Biochemist: The target is the HCP-like protein from Rhizophagus irregularis: MYTADLGHNKAQYNLALMYKDGEGVEKDYNKTFEFSKRSAEGKYYRGVLQLGICYYEGIGTSVNKQKGYELIQEAKILEKRRTK

The starting antibody Fv, numbered sequentially along each chain, is: VH: DVQLQESGPSLVKPSQTLSLTCSVTGDSVSSGNWSWIRKFPGNRLEYMGYVAKNGGAYYNPSLKSRISITRDTSKNQYYLDLNSVTTEDTATYYCANRGGSYWGQGTLVTVSA VL: DIVLTQSPATLSVTPGNSVSLSCRASQSIQQPVHWYQQKSHESPRLLIKFADILMSGIPSRFSGSGSGTDFTLSINSVETEDFGMYFCQQTQDDNYTFGGGTKLEIK

Predicted structure:
Amino acid sequence: MYTADLGHNKAQYNLALMYKDGEGVEKDYNKTFEFSKRSAEGKYYRGVLQLGICYYEGIGTSVNKQKGYELIQEAKILEKRRTK
Amino acid sequence: DVQLQESGPSLVKPSQTLSLTCSVTGDSVSSGNWSWIRKFPGNRLEYMGYVAKNGGAYYNPSLKSRISITRDTSKNQYYLDLNSVTTEDTATYYCANRGGSYWGQGTLVTVSA
Amino acid sequence: DIVLTQSPATLSVTPGNSVSLSCRASQSIQQPVHWYQQKSHESPRLLIKFADILMSGIPSRFSGSGSGTDFTLSINSVETEDFGMYFCQQTQDDNYTFGGGTKLEIK
């Protein structure tokens, strides 16, 4: 159950990267943001990180540095919880 | 793969305008935020400014009266114009995305009489 | 302006040894401090973002830490390809600034 949910959130993160880099698909920063957001809603730490970067750098969204920073910090906390 | 390439003059006379072009391949200028940075003799880096995805620009306050960063999305290029140059503007000029992941190779511009 | 002071200005090291490079901000900031390497005749290369996030493709011997005013780039077991200039950058506000750099050279 948690593994299936985590696998879904990891897959959404991987899709975000594919659209960011144009890996096997045409580049689409709006989809980068969309799939980063979906992955982050599931609290996958890499998805939360990528969403934070999207806001900080304006990838598929308007620049919002404060929200970006908060998400980047949340991702670091989530990563530490995963390993502890 | 994203690539950035600076082009423009290597020698500019004092009081003239320094104009540089950054050509972008592998990404769209209209969907990113794009910067100019320069490195002075002595290895000091200065962030000059950027043009944002929405078309707005940010300029370093020390340059604000002299600098313009613009883009042409149909050519997939963006530009630096630096007015009223002096010998103090001699530097290697880089274009880069704002996130810092992709840089051009840099172009040396000398300001000399 | 947020001023970044890097120290030392030059750091001589024998390959295989470990080093730490300092970047001190003139005021307390969150963690939007980024580290670049620049070798002779090359463009800057992004190593670390947001104080401690290692960029893809950067060797794991590089790491970063810090918050507030004190930020550190660490290189564990320096290799010959690591010699060159290292710059920190802050993006806390829109007036982005770079540190003055640390030259890492062979002892």

All structures and binding effects here are computed predictions rather than laboratory measurements.

With H: and L: marking the antibody's heavy and light chains, and target residues unprefixed, what does valine in place of L:Thr91 do?

Structural biologist: Predicted binding is reduced. The threonine in CDR-L3 hydrogen-bonds to Tyr56 through its backbone, which valine could also do. Yet this candidate cannot be placed reliably on the target, so the cause is unclear. The starting design remains the current lead.

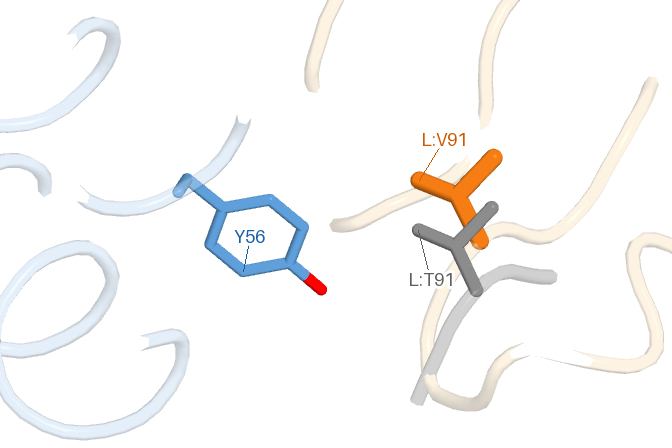
Valine in place of L:Thr91 near Tyr56, with the old side chain gray, the new one orange and target residues blue. Only one of the repeated predictions is pictured each time, with dashes for its possible hydrogen bonds; a bond that most other predictions lack is treated as absent in the text.

Biochemist: What about aspartate in place of L:Tyr96?

Structural biologist: Predicted binding is much stronger, and this becomes the current lead. The tyrosine only grazes Lys65, and the aspartate has no lasting contact. Elsewhere, L:Gln30 gains a hydrogen bond to Gln66 and the L:Asp93 backbone gains one to Lys65, while H:Arg98 loses its bond to the Glu57 backbone. Negative charge near Lys65 may help indirectly.

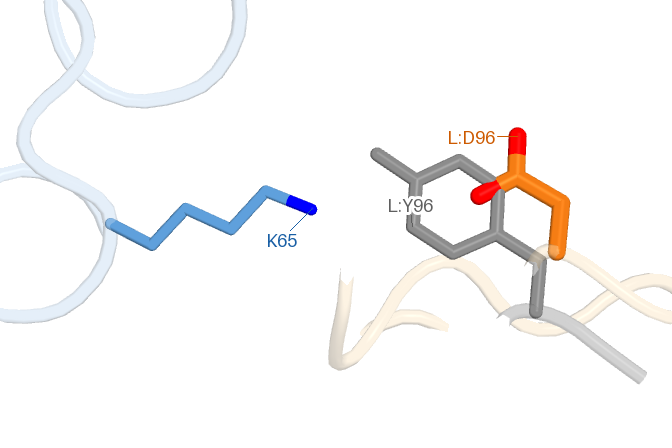
Aspartate in place of L:Tyr96, with Lys65.

Biochemist: Suppose we combine asparagine in place of H:Asp27, tyrosine in place of H:Arg98, asparagine in place of L:Asp52 and serine in place of L:Gln92?

Structural biologist: Computed binding goes down sharply. The asparagines give up salt bridges to Lys27 and Lys76, and H:Lys53 loses its hydrogen bonds to the Gly58 and Thr61 backbones. H:Tyr98 lies against Glu57 and hydrogen-bonds to Lys65, and new salt bridges form elsewhere, apparently without compensating. No single edit can be blamed.

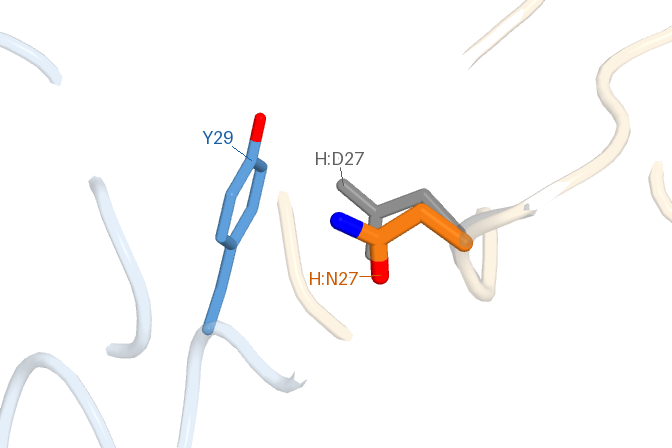
Asparagine in place of H:Asp27 beside Tyr29, with the old binder laid onto the new pose.

Biochemist: And tyrosine in place of L:Asp94?

Structural biologist: That is expected to be a weaker binder. In the current lead this CDR-L3 aspartate only brushes Lys65, and tyrosine makes similarly faint contact with Val63 and Lys65. Losing negative charge near the lysine is a plausible cost.

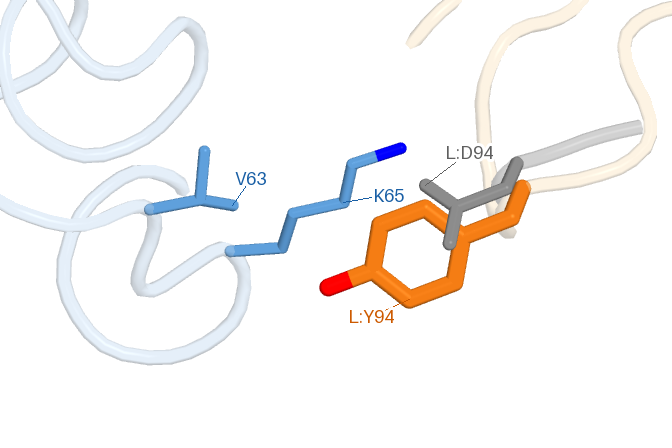
Tyrosine in place of L:Asp94, with Val63 and Lys65.

Biochemist: How does histidine in place of H:Asp27 fare?

Structural biologist: It is predicted to be strongly deleterious. The CDR-H1 aspartate forms a salt bridge with Lys27 and both hydrogen-bonds to and rests against Tyr29. With histidine the binding geometry is uncertain, but a bulkier ring without negative charge probably cannot fill those roles.

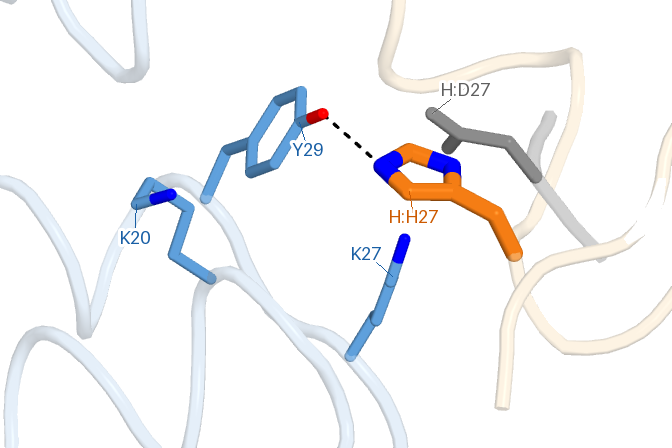
Histidine in place of H:Asp27, with Lys20, Lys27 and Tyr29.

Biochemist: What happens with isoleucine in place of H:Val29, aspartate in place of H:Asn54, alanine in place of H:Arg98 and asparagine in place of L:Ile53?

Structural biologist: Predicted binding is greatly reduced, and no dependable arrangement emerges. Beforehand, H:Val29 and H:Asn54 make no persistent contact, H:Arg98 sits near the similarly charged Lys65, and L:Ile53 nestles against Leu49 and Lys76. A polar residue may spoil that last packing, but the edits cannot be separated.

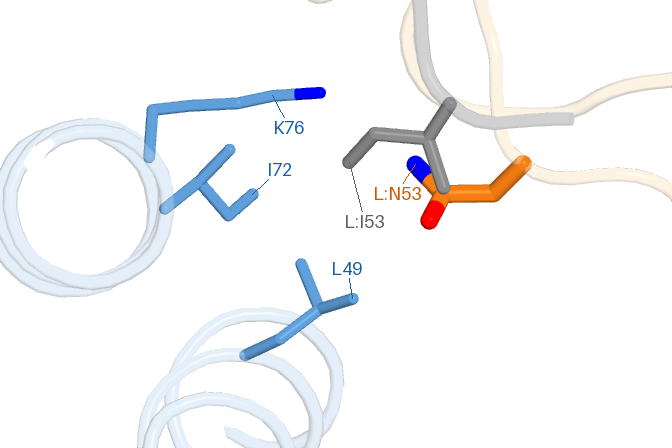
Asparagine in place of L:Ile53, with Leu49, Ile72 and Lys76.

Biochemist: What about phenylalanine in place of L:Ile53, alone?

Structural biologist: Computed binding goes down. Both side chains lie against Leu49 and Lys76 from CDR-L2, so the contacts do not explain it. Perhaps the compact, branched isoleucine fits better than a flat ring.

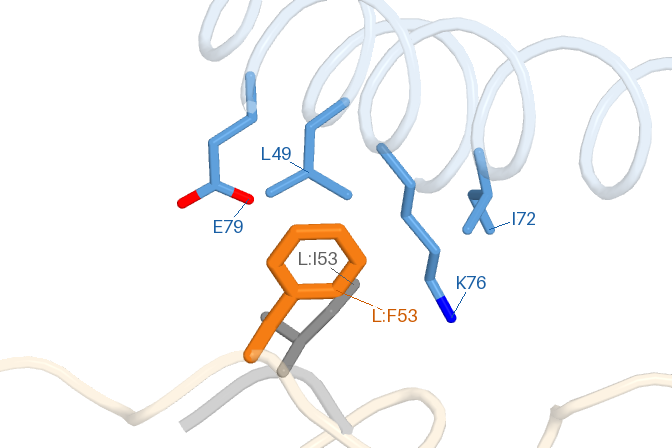
Phenylalanine in place of L:Ile53, with Leu49, Ile72, Lys76 and Glu79.

Biochemist: And tyrosine in place of H:Asn33?

Structural biologist: Predicted binding is improved, and the edit joins the current lead. The CDR-H1 asparagine hydrogen-bonds to the Glu57 backbone, whereas tyrosine reaches Val63 in a target loop. Covering that nonpolar side chain seems worth more than the lost bond.

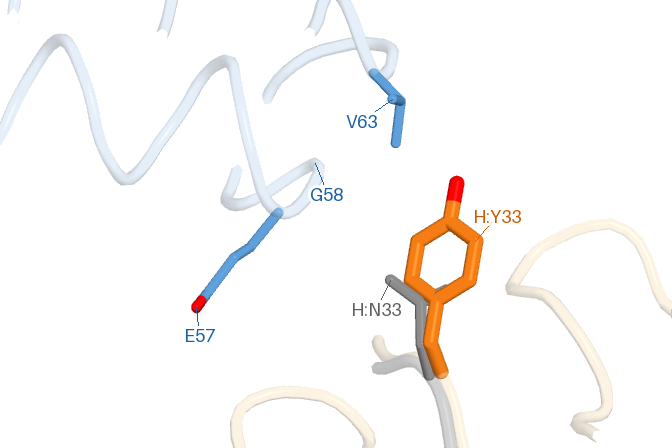
Tyrosine in place of H:Asn33, with Glu57, Gly58 and Val63.

Biochemist: What does asparagine in place of L:Gln31 do?

Structural biologist: Predicted binding is weaker. From CDR-L1, glutamine hydrogen-bonds to Gln73 and Lys76 on a target helix. Asparagine only skims those residues and Tyr69. It has the same amide but is one carbon shorter, so reach probably matters.

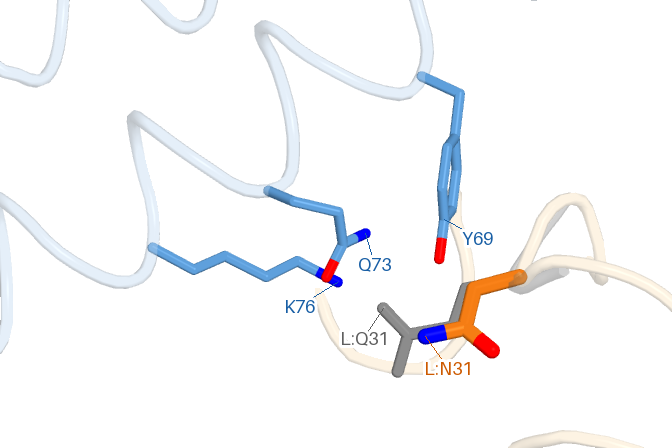
Asparagine in place of L:Gln31, with Tyr69, Gln73 and Lys76.

Biochemist: How about tryptophan in place of L:Asp52?

Structural biologist: That is expected to be a much weaker binder. Tryptophan still lies against Lys76 but cannot keep the aspartate's salt bridge. L:Gln31 gains packing, while L:Gln30 loses its contacts and H:Asp27 its bridge to Lys27. Bulk appears to be a poor substitute for charge here, and may unsettle distant contacts.

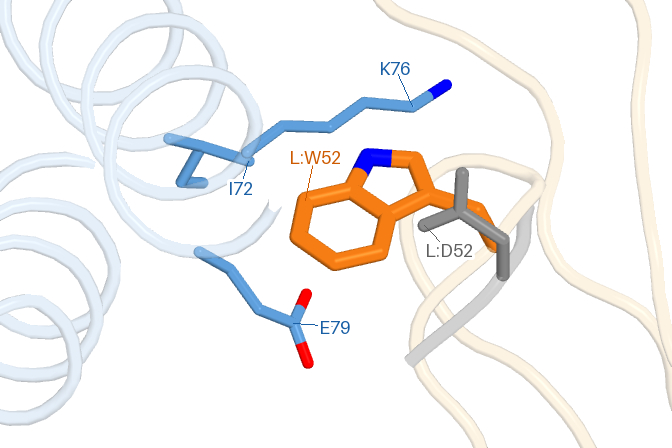
Tryptophan in place of L:Asp52, with Ile72, Lys76 and Glu79.

Biochemist: And glycine in place of H:Asp27?

Structural biologist: Computed binding goes down steeply. Glycine hardly meets Lys27, and the salt bridge and Tyr29 contacts disappear, as do hydrogen bonds from H:Lys53 and L:Gln30. Since both histidine and glycine are costly, the aspartate's own chemistry probably matters more than size alone.

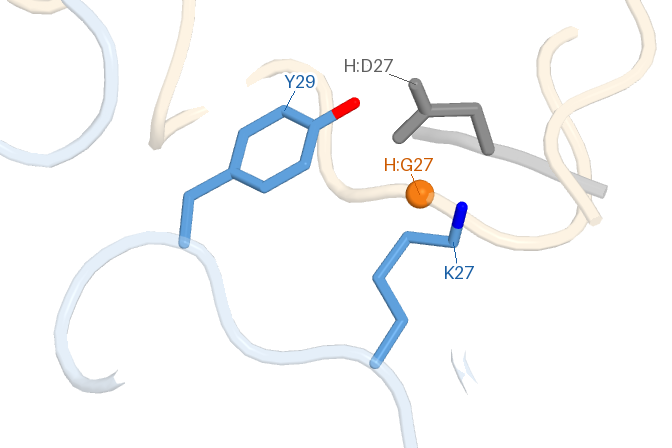
Glycine in place of H:Asp27, with Lys27 and Tyr29.

Biochemist: What about tryptophan in place of H:Gly26, valine in place of H:Asp27, phenylalanine in place of H:Ser31 and phenylalanine in place of L:Ile53?

Structural biologist: Predicted binding is far weaker, with no trustworthy placement of the antibody. The original CDR-H1 residues engage Lys27 and Tyr29, including a backbone hydrogen bond from H:Gly26. Removing the aspartate and adding L:Phe53 both look costly from earlier candidates, but each edit's share is unknown.

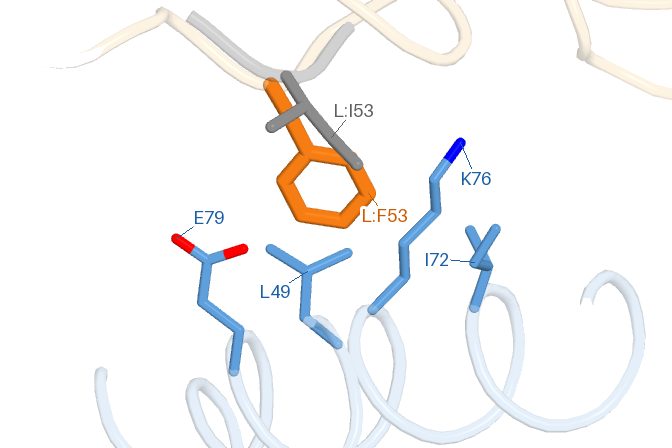
Phenylalanine in place of L:Ile53, with Leu49, Ile72, Lys76 and Glu79.

Biochemist: How does isoleucine in place of H:Gly32 fare?

Structural biologist: It is predicted to be beneficial and enters the current lead. Glycine makes no stable contact, while isoleucine settles against Tyr29, and H:Asp27 gains packing with Lys27. The branched hydrocarbon likely covers an unused part of the tyrosine ring.

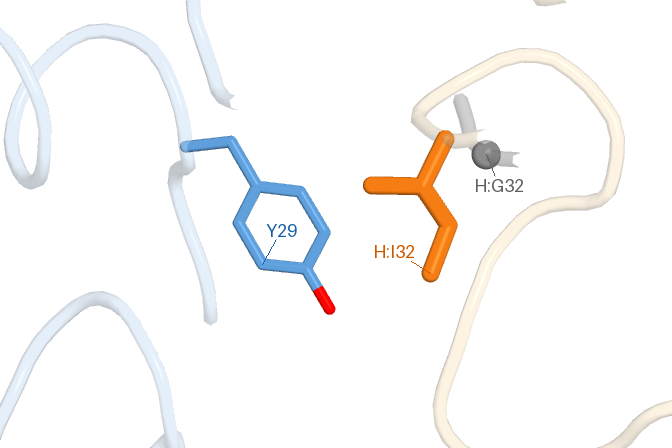
Isoleucine in place of H:Gly32, with Tyr29.

Biochemist: Suppose we take lysine in place of L:Gln30, alanine in place of L:Pro32, valine in place of L:Thr91 and leucine in place of L:Gln92?

Structural biologist: Predicted binding is stronger, and all four pass into the current lead. L:Lys30 keeps the Tyr69 packing but loses the hydrogen bond to Gln66, and L:Ala32 touches Tyr56 less than proline does. L:Val91 retains backbone hydrogen bonds to Tyr56 and Lys65, and L:Leu92 stays marginal.

Unedited L:Gln31 gains packing and a backbone hydrogen bond with Tyr69, which may explain the improvement, though no edit can be credited individually. Valine alone lowers predicted binding in the starting design, so its effect may depend on its surroundings.

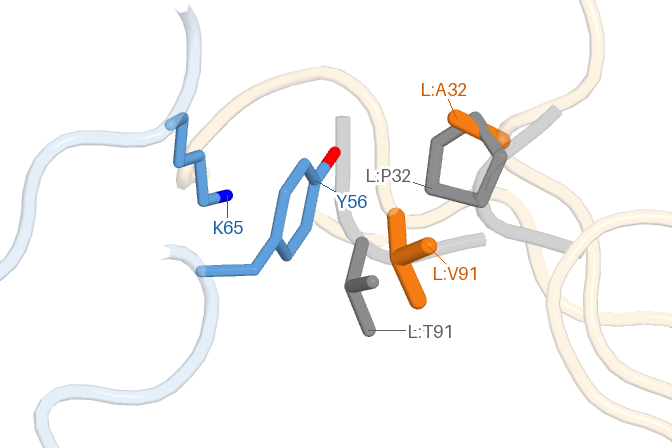
Valine in place of L:Thr91 and alanine in place of L:Pro32, with Tyr56 and Lys65.

Biochemist: And isoleucine in place of L:Val91?

Structural biologist: Predicted binding is essentially unchanged, so valine stays. Isoleucine keeps the backbone hydrogen bonds and adds packing against Tyr56, but the extra carbon seems to contribute little.

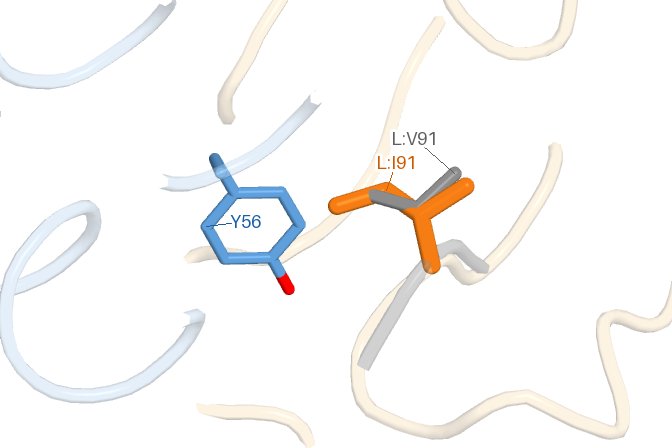
Isoleucine in place of L:Val91, with Tyr56.

Biochemist: What does glutamine in place of H:Ser31 do?

Structural biologist: It is predicted to be about neutral, and serine is kept. Both rest against Tyr29, and the longer side chain finds no new partner.

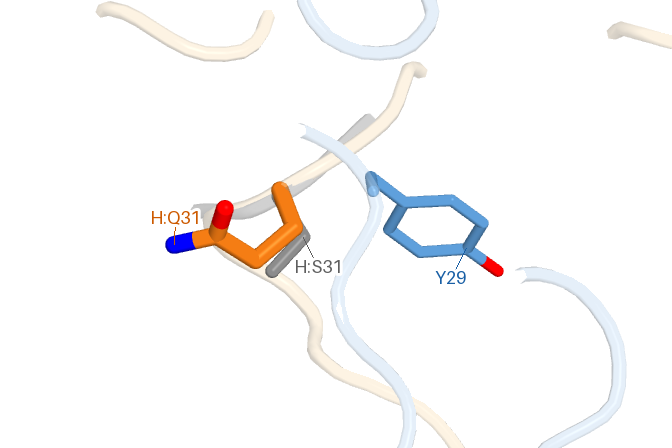
Glutamine in place of H:Ser31, with Tyr29.

Biochemist: And arginine in place of L:Lys49?

Structural biologist: Computed binding stays about level, so lysine remains. This framework lysine forms a salt bridge with Glu57. Arginine instead lies against the target's Ile53, as L:Phe50 now does too. The added packing may offset the lost bridge.

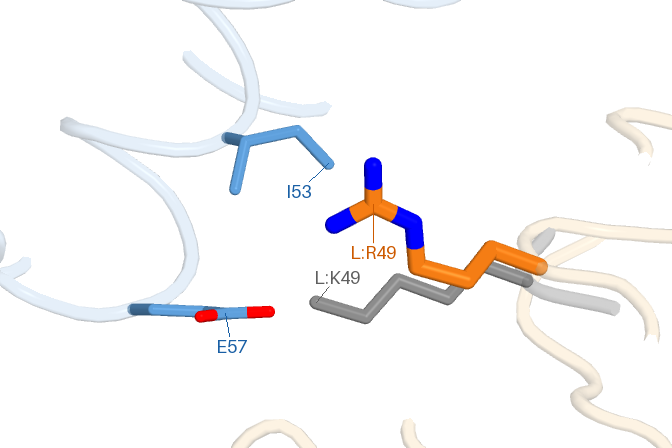
Arginine in place of L:Lys49, with the target's Ile53 and Glu57.

Biochemist: Which design comes out best overall?

Structural biologist: The current lead, carrying H:Ile32, H:Tyr33, L:Lys30, L:Ala32, L:Val91, L:Leu92 and L:Asp96. It has a confidently modelled interface and is expected to be a much stronger binder than the start: VH: DVQLQESGPSLVKPSQTLSLTCSVTGDSVSSIYWSWIRKFPGNRLEYMGYVAKNGGAYYNPSLKSRISITRDTSKNQYYLDLNSVTTEDTATYYCANRGGSYWGQGTLVTVSA VL: DIVLTQSPATLSVTPGNSVSLSCRASQSIKQAVHWYQQKSHESPRLLIKFADILMSGIPSRFSGSGSGTDFTLSINSVETEDFGMYFCQQVLDDNDTFGGGTKLEIK

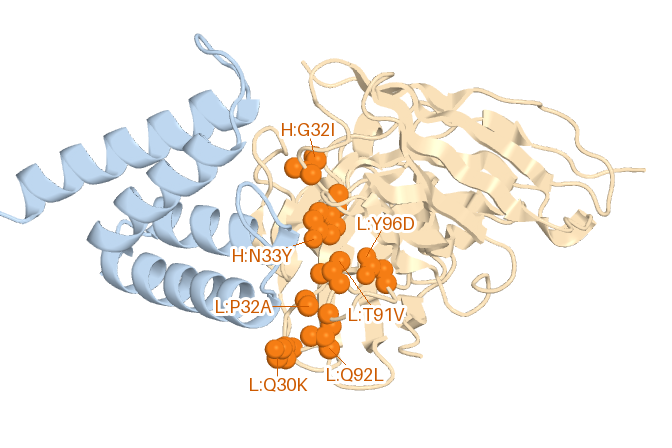
The final complex, with the target pale blue, the binder pale orange and side chains that differ from the start as orange spheres.

Biochemist: So what does this target want from a binder?

Structural biologist: The predictions favor acidic side chains around its lysines: H:Asp27 at Lys27, L:Asp52 at Lys76, and L:Asp94 at Lys65, with L:Asp96 apparently helping indirectly. They also favor fitted nonpolar contacts: H:Ile32 on Tyr29, H:Tyr33 on Val63, and L:Ile53 on Leu49 and Lys76. L:Gln31 seems to need its full length to reach Gln73 and Lys76.

L:Phe50 against Tyr56 and Ile72, H:Lys53 at the Gly58 and Thr61 backbones, and the L:Val91 backbone also support the modelled interface. There is some latitude, with glutamine tolerated at H:31, arginine at L:49 and isoleucine at L:91.

The predictions argue against removing the aspartates that face lysines, shortening L:Gln31, or putting an aromatic ring at L:52, L:53 or L:94.